Interviewer: The target is a DUF5808 domain-containing protein from Actinomycetota, possibly just one domain of it: MAAQERRRRRVARFWRALVLALVAASVIQELRKDPADREWHDSLFGVVPYDFRRPTAARFRAAVWSPDDPRLLTPRAYGVGWTLNFGRLVRLVTRPD

The starting design is an 83-residue minibinder: HFQIHFGKFLHSQIIKMAEIIEYRKKVIKEKYEEYKRLVEEGAPEEEIEEAYLDIIDDEGDLYLDILELILLKIPYRIFLENQ

This is the structural model for those sequences.
Amino acid sequence: MAAQERRRRRVARFWRALVLALVAASVIQELRKDPADREWHDSLFGVVPYDFRRPTAARFRAAVWSPDDPRLLTPRAYGVGWTLNFGRLVRLVTRPD
Amino acid sequence: HFQIHFGKFLHSQIIKMAEIIEYRKKVIKEKYEEYKRLVEEGAPEEEIEEAYLDIIDDEGDLYLDILELILLKIPYRIFLENQ
């Protein structure tokens, strides 16, 4: 019991450390820019999107529900990485084109 | 409306993380005293090792709690400035 719980804690801590490292890298990348160029949304390595602007309902809705967007994985409205585009997923399942 | 709720959410997460950090510091201190007691009593080596590893696990979580708090405060400050 104790050994299993310790292993689960180590796995969770590893994943948490990776996520926090990505967030830290995003903040550092913005801080390395001249203050006038800091928009607080960009991509790490040209691949991993991040966005720390004030979220809006429209951006959040667009991230999770854009049926006309061909991407199944869209940039998160707030934070680092992607979220699932449920609008596209539902469209593909119900009206495959 | 949405931005007001998001600001309150960020504030509550900062408070939650600060509380978790203080709680974990207290637990680590208590576990360290138990570890010292086991060593002084000459407890079995397996028992001493388990107490030590438990402290190391908690310290690992504490370091990430502190990092997360720092990384919450930066976006929260930016969020407030852009209001």

Where do they meet?

Designer: A target helix presents a positively charged stretch, Arg6, Arg9, Arg13 and Arg16, followed by nonpolar Ala17, Leu20, Val23, Ala24 and Val27. The binder's second helix lies along it, matching acidic residues to the arginines and leucines to the nonpolar stretch. Both ends of the binder reach a target loop around Arg54 and Pro55. Nothing here is measured in a lab: the structures and the verdict on each mutation are computed predictions.

Interviewer: Each trial mutates the parent, meaning the best binder so far, and is compared with it. What do Met17→Gln and Tyr23→Lys do in the first helix?

Designer: They are predicted to be tolerated, with no real change, so the parent stays. Binder position 17 only grazes target Arg16 with either side chain, and position 23 has no lasting contact before or after.

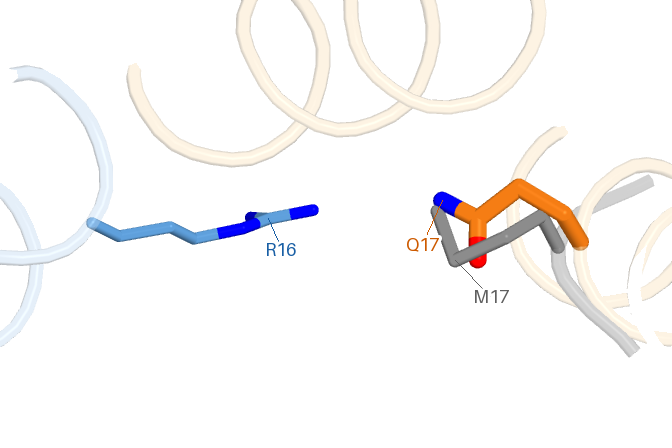
Met17→Gln beside target Arg16, with the old side chain gray, the new one orange and the target blue. In every panel, a dashed line is a polar contact in that particular model; a bond that most other predictions lack is treated as absent in the text.

Interviewer: And Ile48→Val with Glu50→Asp, in the second helix?

Designer: This pair is also predicted to be tolerated, and is not kept. Binder position 48 stays off the interface. Glu50 forms a salt bridge with target Arg6, which the shorter aspartate hardly reaches, so that bridge seems dispensable.

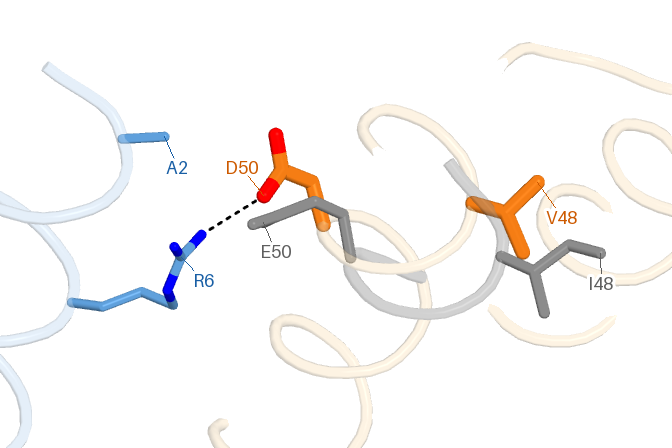
Glu50→Asp and Ile48→Val, with target Ala2 and Arg6.

Interviewer: What if Ile48→Val comes with Gln83→Ala, at the binder's tail?

Designer: They are predicted to be tolerated, leaving the parent in place. Position 48 again makes no steady contact. Alanine gives up most of the glutamine's packing against target Arg54, while binder Pro75 picks up target Phe52.

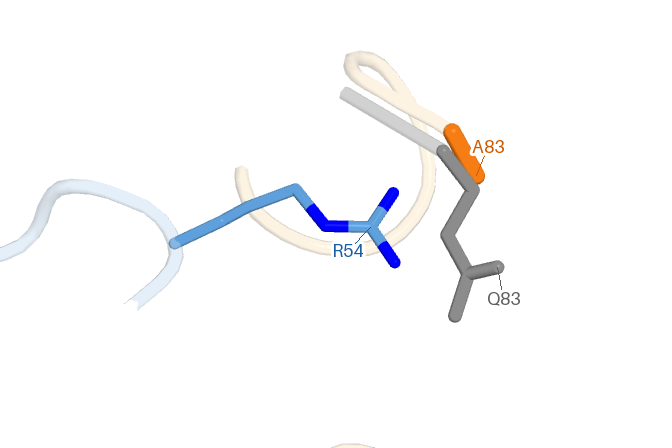
Gln83→Ala, with target Arg54.

Interviewer: How about Asp61→Gln and Glu68→Met, in the second helix?

Designer: That is predicted to be severely damaging. In the parent, Asp61 bridges to target Arg9 and Arg13, and Glu68 pairs with target Arg16 while resting on target Leu20. The mutant cannot be placed reliably, so its contacts are unknown. Removing two negative charges opposite the arginines is the likely cause.

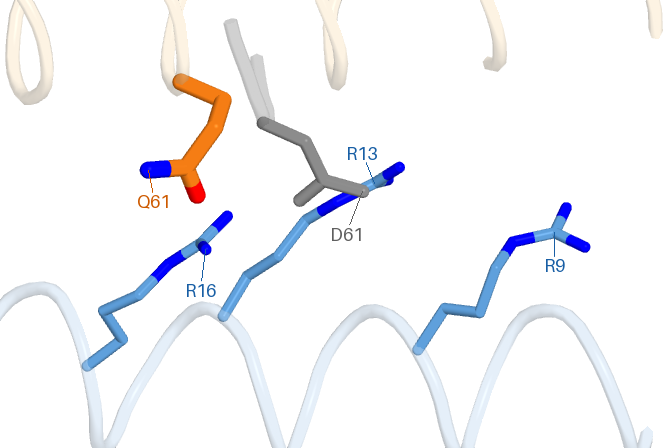
Asp61→Gln, with target Arg9, Arg13 and Arg16.

Interviewer: What comes of Phe6→Trp and Leu64→Glu, one in each helix?

Designer: They are predicted to be tolerated, without displacing the parent. Tryptophan keeps the phenylalanine's contacts with target Pro55 and Tyr78 and adds target Arg54, which binder Gln83 releases. Glutamate, like leucine, lies against target Arg13, Arg16, Ala17 and Leu20, and a salt bridge replaces the backbone hydrogen bond to Arg16. A charge probably fits because the target's charged and nonpolar stretches meet here.

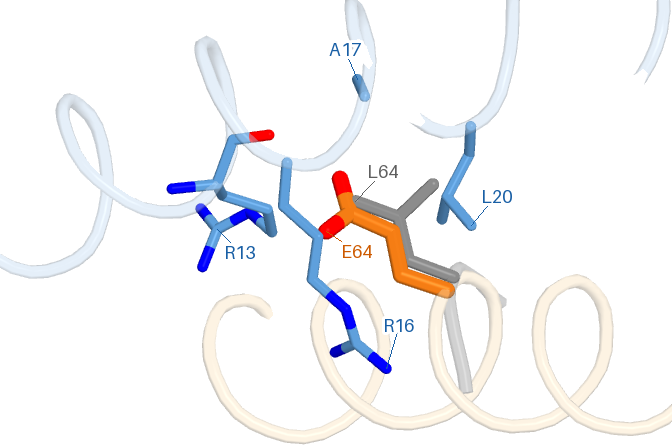
Leu64→Glu, with target Arg13, Arg16, Ala17 and Leu20.

Interviewer: And Asp57→Ser with Asp61→Glu, a helical turn apart?

Designer: Together they are predicted to be severely damaging. Asp57 bridges to target Arg6 and Arg13, whereas serine only hydrogen-bonds to Arg13. The longer Glu61 pairs with target Arg13 and Arg16 instead of Arg9 and Arg13. Binder Glu50 and Asp58 lose their bridges too, and relieving a close approach between binder Arg24 and target Arg9 apparently cannot compensate.

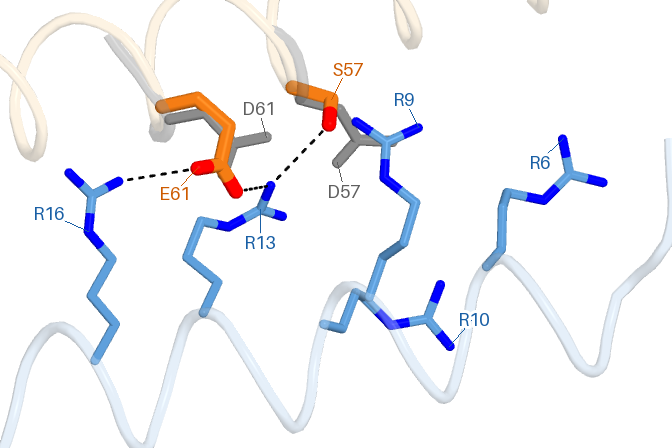
Asp57→Ser and Asp61→Glu, with target Arg6, Arg9, Arg10, Arg13 and Arg16.

Interviewer: What about Leu10→Met in the first helix and Gly60→Ala in the second?

Designer: This combination is predicted to be advantageous, and becomes the parent. Alanine's methyl group rests on target Arg13, which glycine scarcely reached, and alanine generally steadies a helix. Position 10 just brushes target Tyr78 either way. Binder Phe6, Pro75 and Phe79 gain packing with target Phe60, Phe52 and Pro55 respectively, while binder Leu64 loses its backbone hydrogen bond. Alanine offers the clearer explanation, but neither mutation is tested alone.

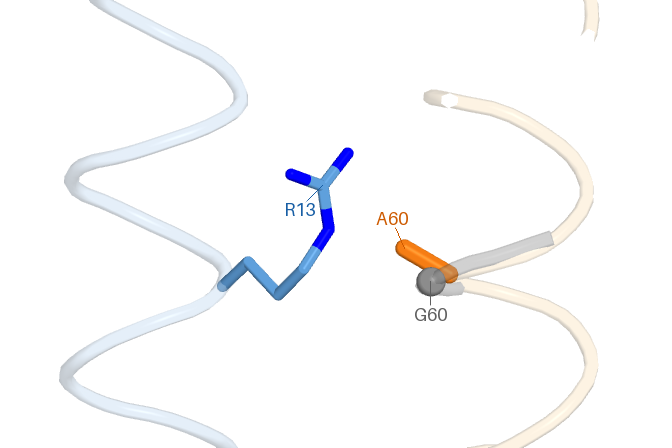
Gly60→Ala, with target Arg13.

Interviewer: On that parent, what do Leu71→Phe and Phe79→Tyr do, late in the second helix?

Designer: They are predicted to be strongly damaging. Leu71 nestles against target Leu20, Val23 and Ala24, but phenylalanine holds no steady contact. Position 79 leaves target Arg54 and Pro55 and merely skims target Trp40 and Phe52. Binder Phe6, Leu67 and Ile74 also lose packing, suggesting that the added bulk shifts this end of the binder.

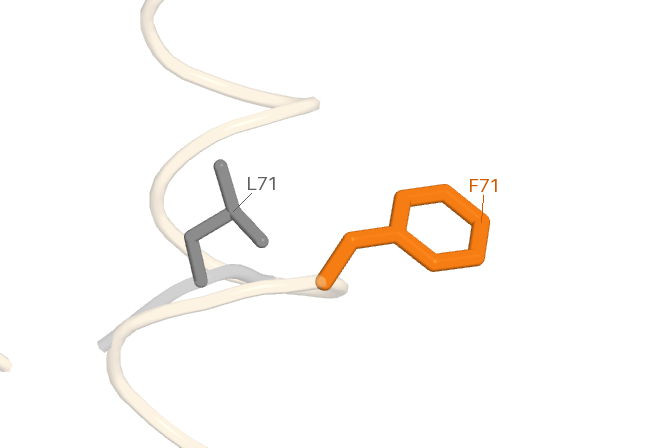
Leu71→Phe, with the old binder laid onto the new pose and no target residue near enough to draw.

Interviewer: And Met10→Leu with Leu38→Lys, both in the first helix?

Designer: The pair is predicted to be damaging. Position 10 still grazes target Tyr78 and position 38 stays off the target, so their own contacts don't explain it. Binder Phe6 does lose target Phe60. Methionine may matter indirectly, or lysine may unsettle the binder itself.

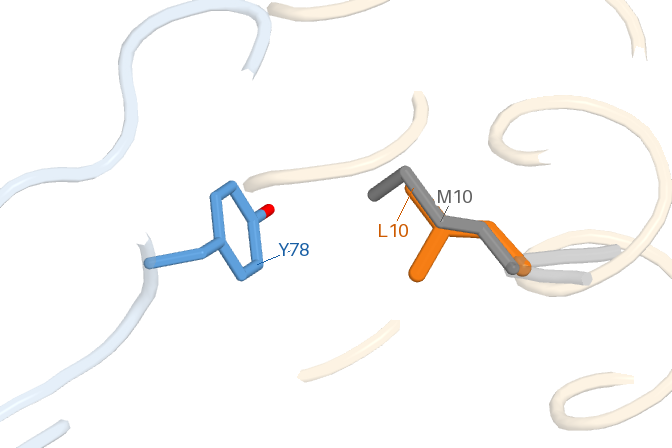
Met10→Leu, with target Tyr78.

Interviewer: How do Met17→Asp and Leu67→Val fare?

Designer: These are predicted to be damaging. Position 17 loses its faint touch on target Arg16, and in the second helix the shorter valine no longer reaches target Leu20. Binder Leu72 and Tyr76 gain contacts as Gln3 and Phe6 lose some, which suggests a less favorable seating.

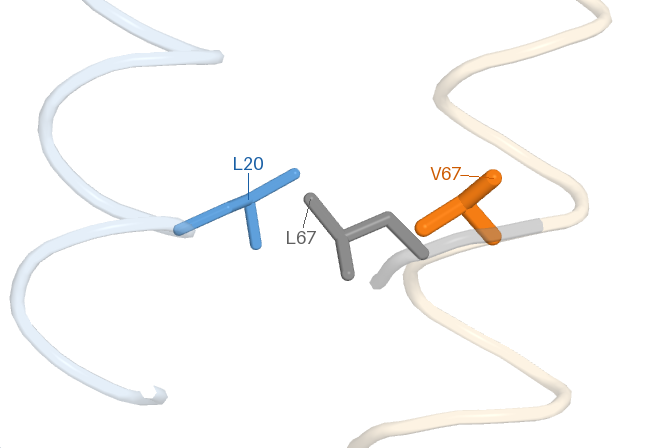
Leu67→Val, with target Leu20.

Interviewer: What about Met10→Leu with Asp57→Asn?

Designer: This trial is predicted to be severely damaging. Position 10 keeps its light contact. Asparagine is about aspartate's size and still hydrogen-bonds to target Arg13, but cannot form the salt bridge. Binder Asp54 also loses its bridge to target Arg9, and binder Phe2 and Phe6 leave target Phe60. The missing charge probably adds to any cost at position 10.

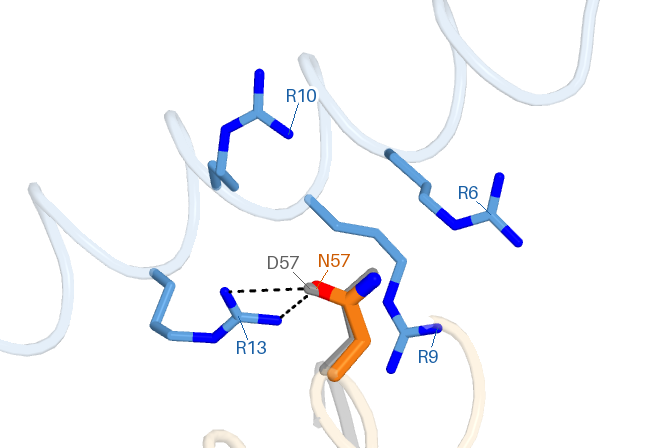
Asp57→Asn, with target Arg6, Arg9, Arg10 and Arg13.

Interviewer: And Met10→Leu with Glu68→Thr?

Designer: Again the result is predicted to be severely damaging. Glutamate both bridges to target Arg16 and lies against target Leu20, while short, neutral threonine manages only a hydrogen bond to Arg16. Position 10 still skims target Tyr78, and binder Phe6 and Pro75 lose packing. Charge and reach may both count at 68, though the reversion could share the blame.

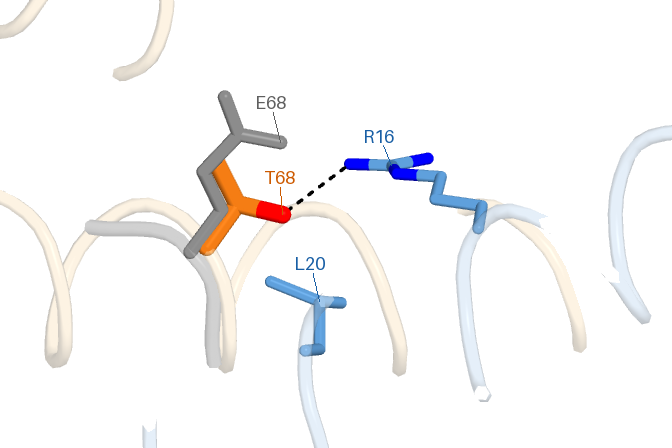
Glu68→Thr, with target Arg16 and Leu20.

Interviewer: What happens with Phe6→Ile and Leu67→Val?

Designer: They are predicted to be damaging. The phenylalanine ring spans target Pro55, Phe60 and Tyr78, and isoleucine retains only Pro55. Valine hardly reaches target Leu20, and binder Pro75 loses target Phe52. Both replacements are nonpolar, so size and shape seem to be the issue.

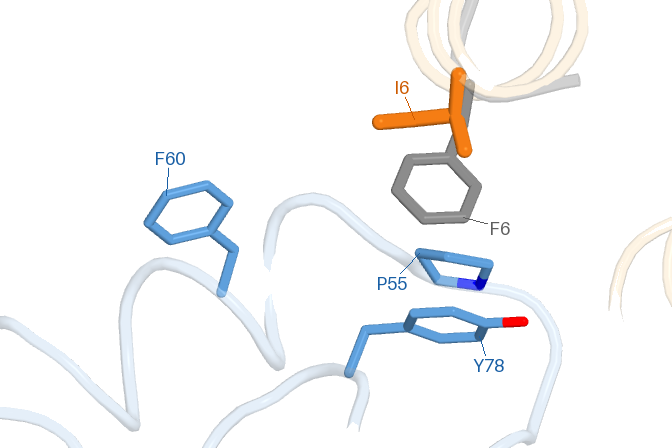
Phe6→Ile, with target Pro55, Phe60 and Tyr78.

Interviewer: How about Pro75→Leu, in the second helix, with Gln83→Ala?

Designer: The pair is predicted to be advantageous, and both mutations pass into the new parent. Leucine sits against target Phe52 as proline did, and alanine largely lets go of target Arg54. Binder Gln3, Phe6 and Ile74 each lose a contact, so contacts don't explain the gain. Replacing proline may regularize the helix, and the earlier neutral trial containing Gln83→Ala points tentatively to position 75.

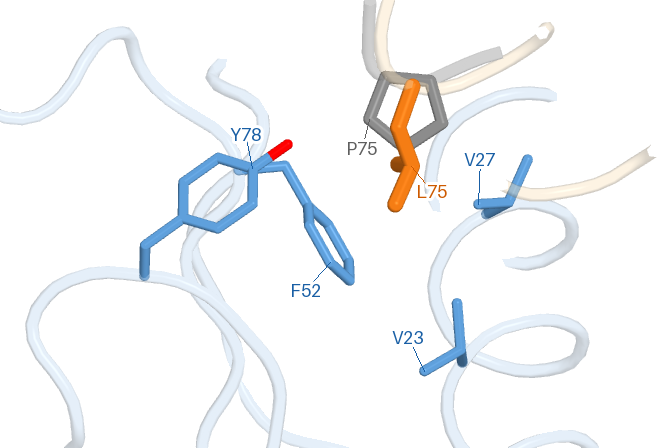
Pro75→Leu, with target Val23, Val27, Phe52 and Tyr78.

Interviewer: And Leu64→Met with Leu71→Val?

Designer: These are predicted to be tolerated, and the parent is unchanged. Methionine keeps target Arg13, Arg16 and Ala17 but drops Leu20, while valine keeps target Leu20 and Val23 but drops Ala24. Binder Asp57 loses its bridge to target Arg6, and binder Leu67 its packing. New contacts from binder Leu75, Ile78 and Asn82 may offset this.

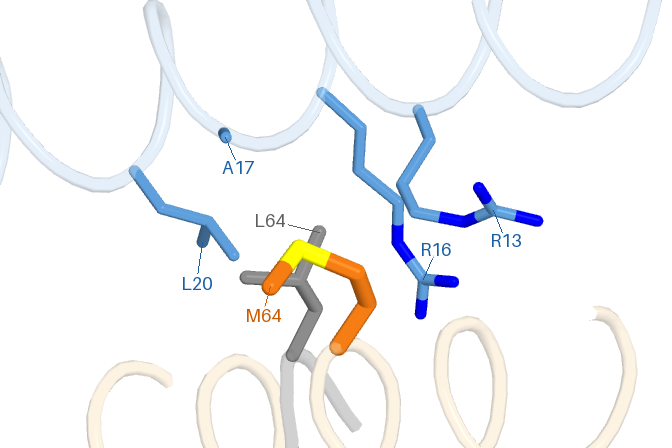
Leu64→Met, with target Arg13, Arg16, Ala17 and Leu20.

Interviewer: What do Asp57→Asn and Ile78→Pro do?

Designer: They are predicted to be damaging. Asparagine hydrogen-bonds to target Arg13 but forfeits both of aspartate's salt bridges. Position 78 moves from target Trp40 to target Arg54, and nearby packing rearranges. Lost charge and a proline within the second helix could each contribute.

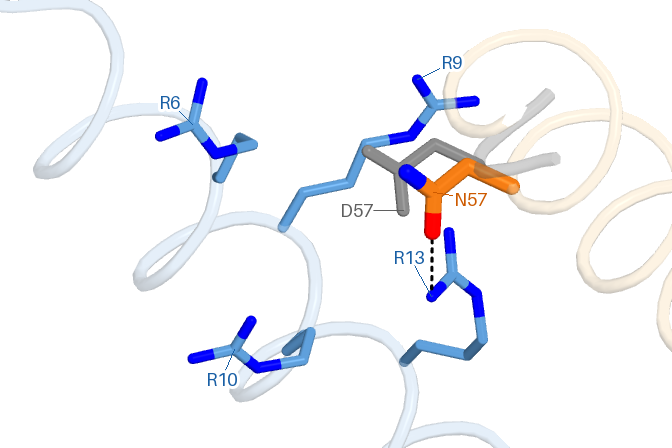
Asp57→Asn, with target Arg6, Arg9, Arg10 and Arg13.

Interviewer: Which design is best overall?

Designer: The one carrying Leu10→Met, Gly60→Ala, Pro75→Leu and Gln83→Ala. It is predicted to be far better than the start, with a confidently modelled interface: HFQIHFGKFMHSQIIKMAEIIEYRKKVIKEKYEEYKRLVEEGAPEEEIEEAYLDIIDDEADLYLDILELILLKILYRIFLENA

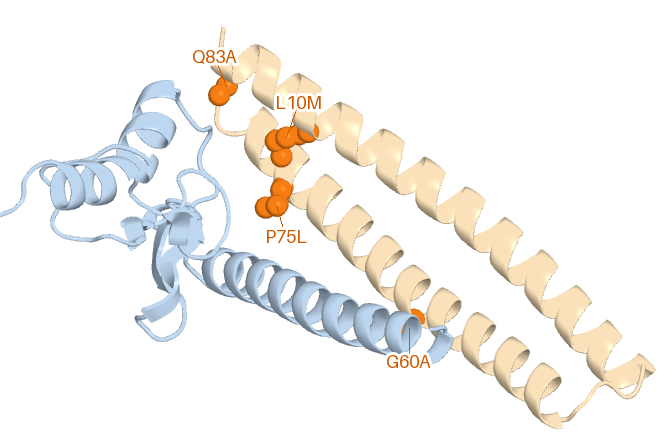
The final complex, with the target pale blue, the binder pale orange and side chains that differ from the start as orange spheres.

Interviewer: So what does this target want from a binder?

Designer: The predictions favor an acidic helix face opposite the target's arginines. Binder Asp57, Asp61 and Glu68 appear central, supported by Asp54, Asp58 and Asp65, with a small alanine at 60. Binder position 64 is more permissive, accepting leucine, methionine or glutamate.

Farther along, they favor fitted nonpolar side chains on the binder: leucine at 67 and leucine or valine at 71 against target Leu20, then Leu75, Ile78 and Phe79 against the target's loops. In the binder's first helix, they favor aromatic rings at 2 and 6 near target Pro55, and methionine at 10.

Because the mutations come in pairs, these preferences are inferences. Still, the predictions argue against neutralizing the central acids, shortening position 6 or 67, enlarging 71 and 79 together, or placing proline late in the second helix.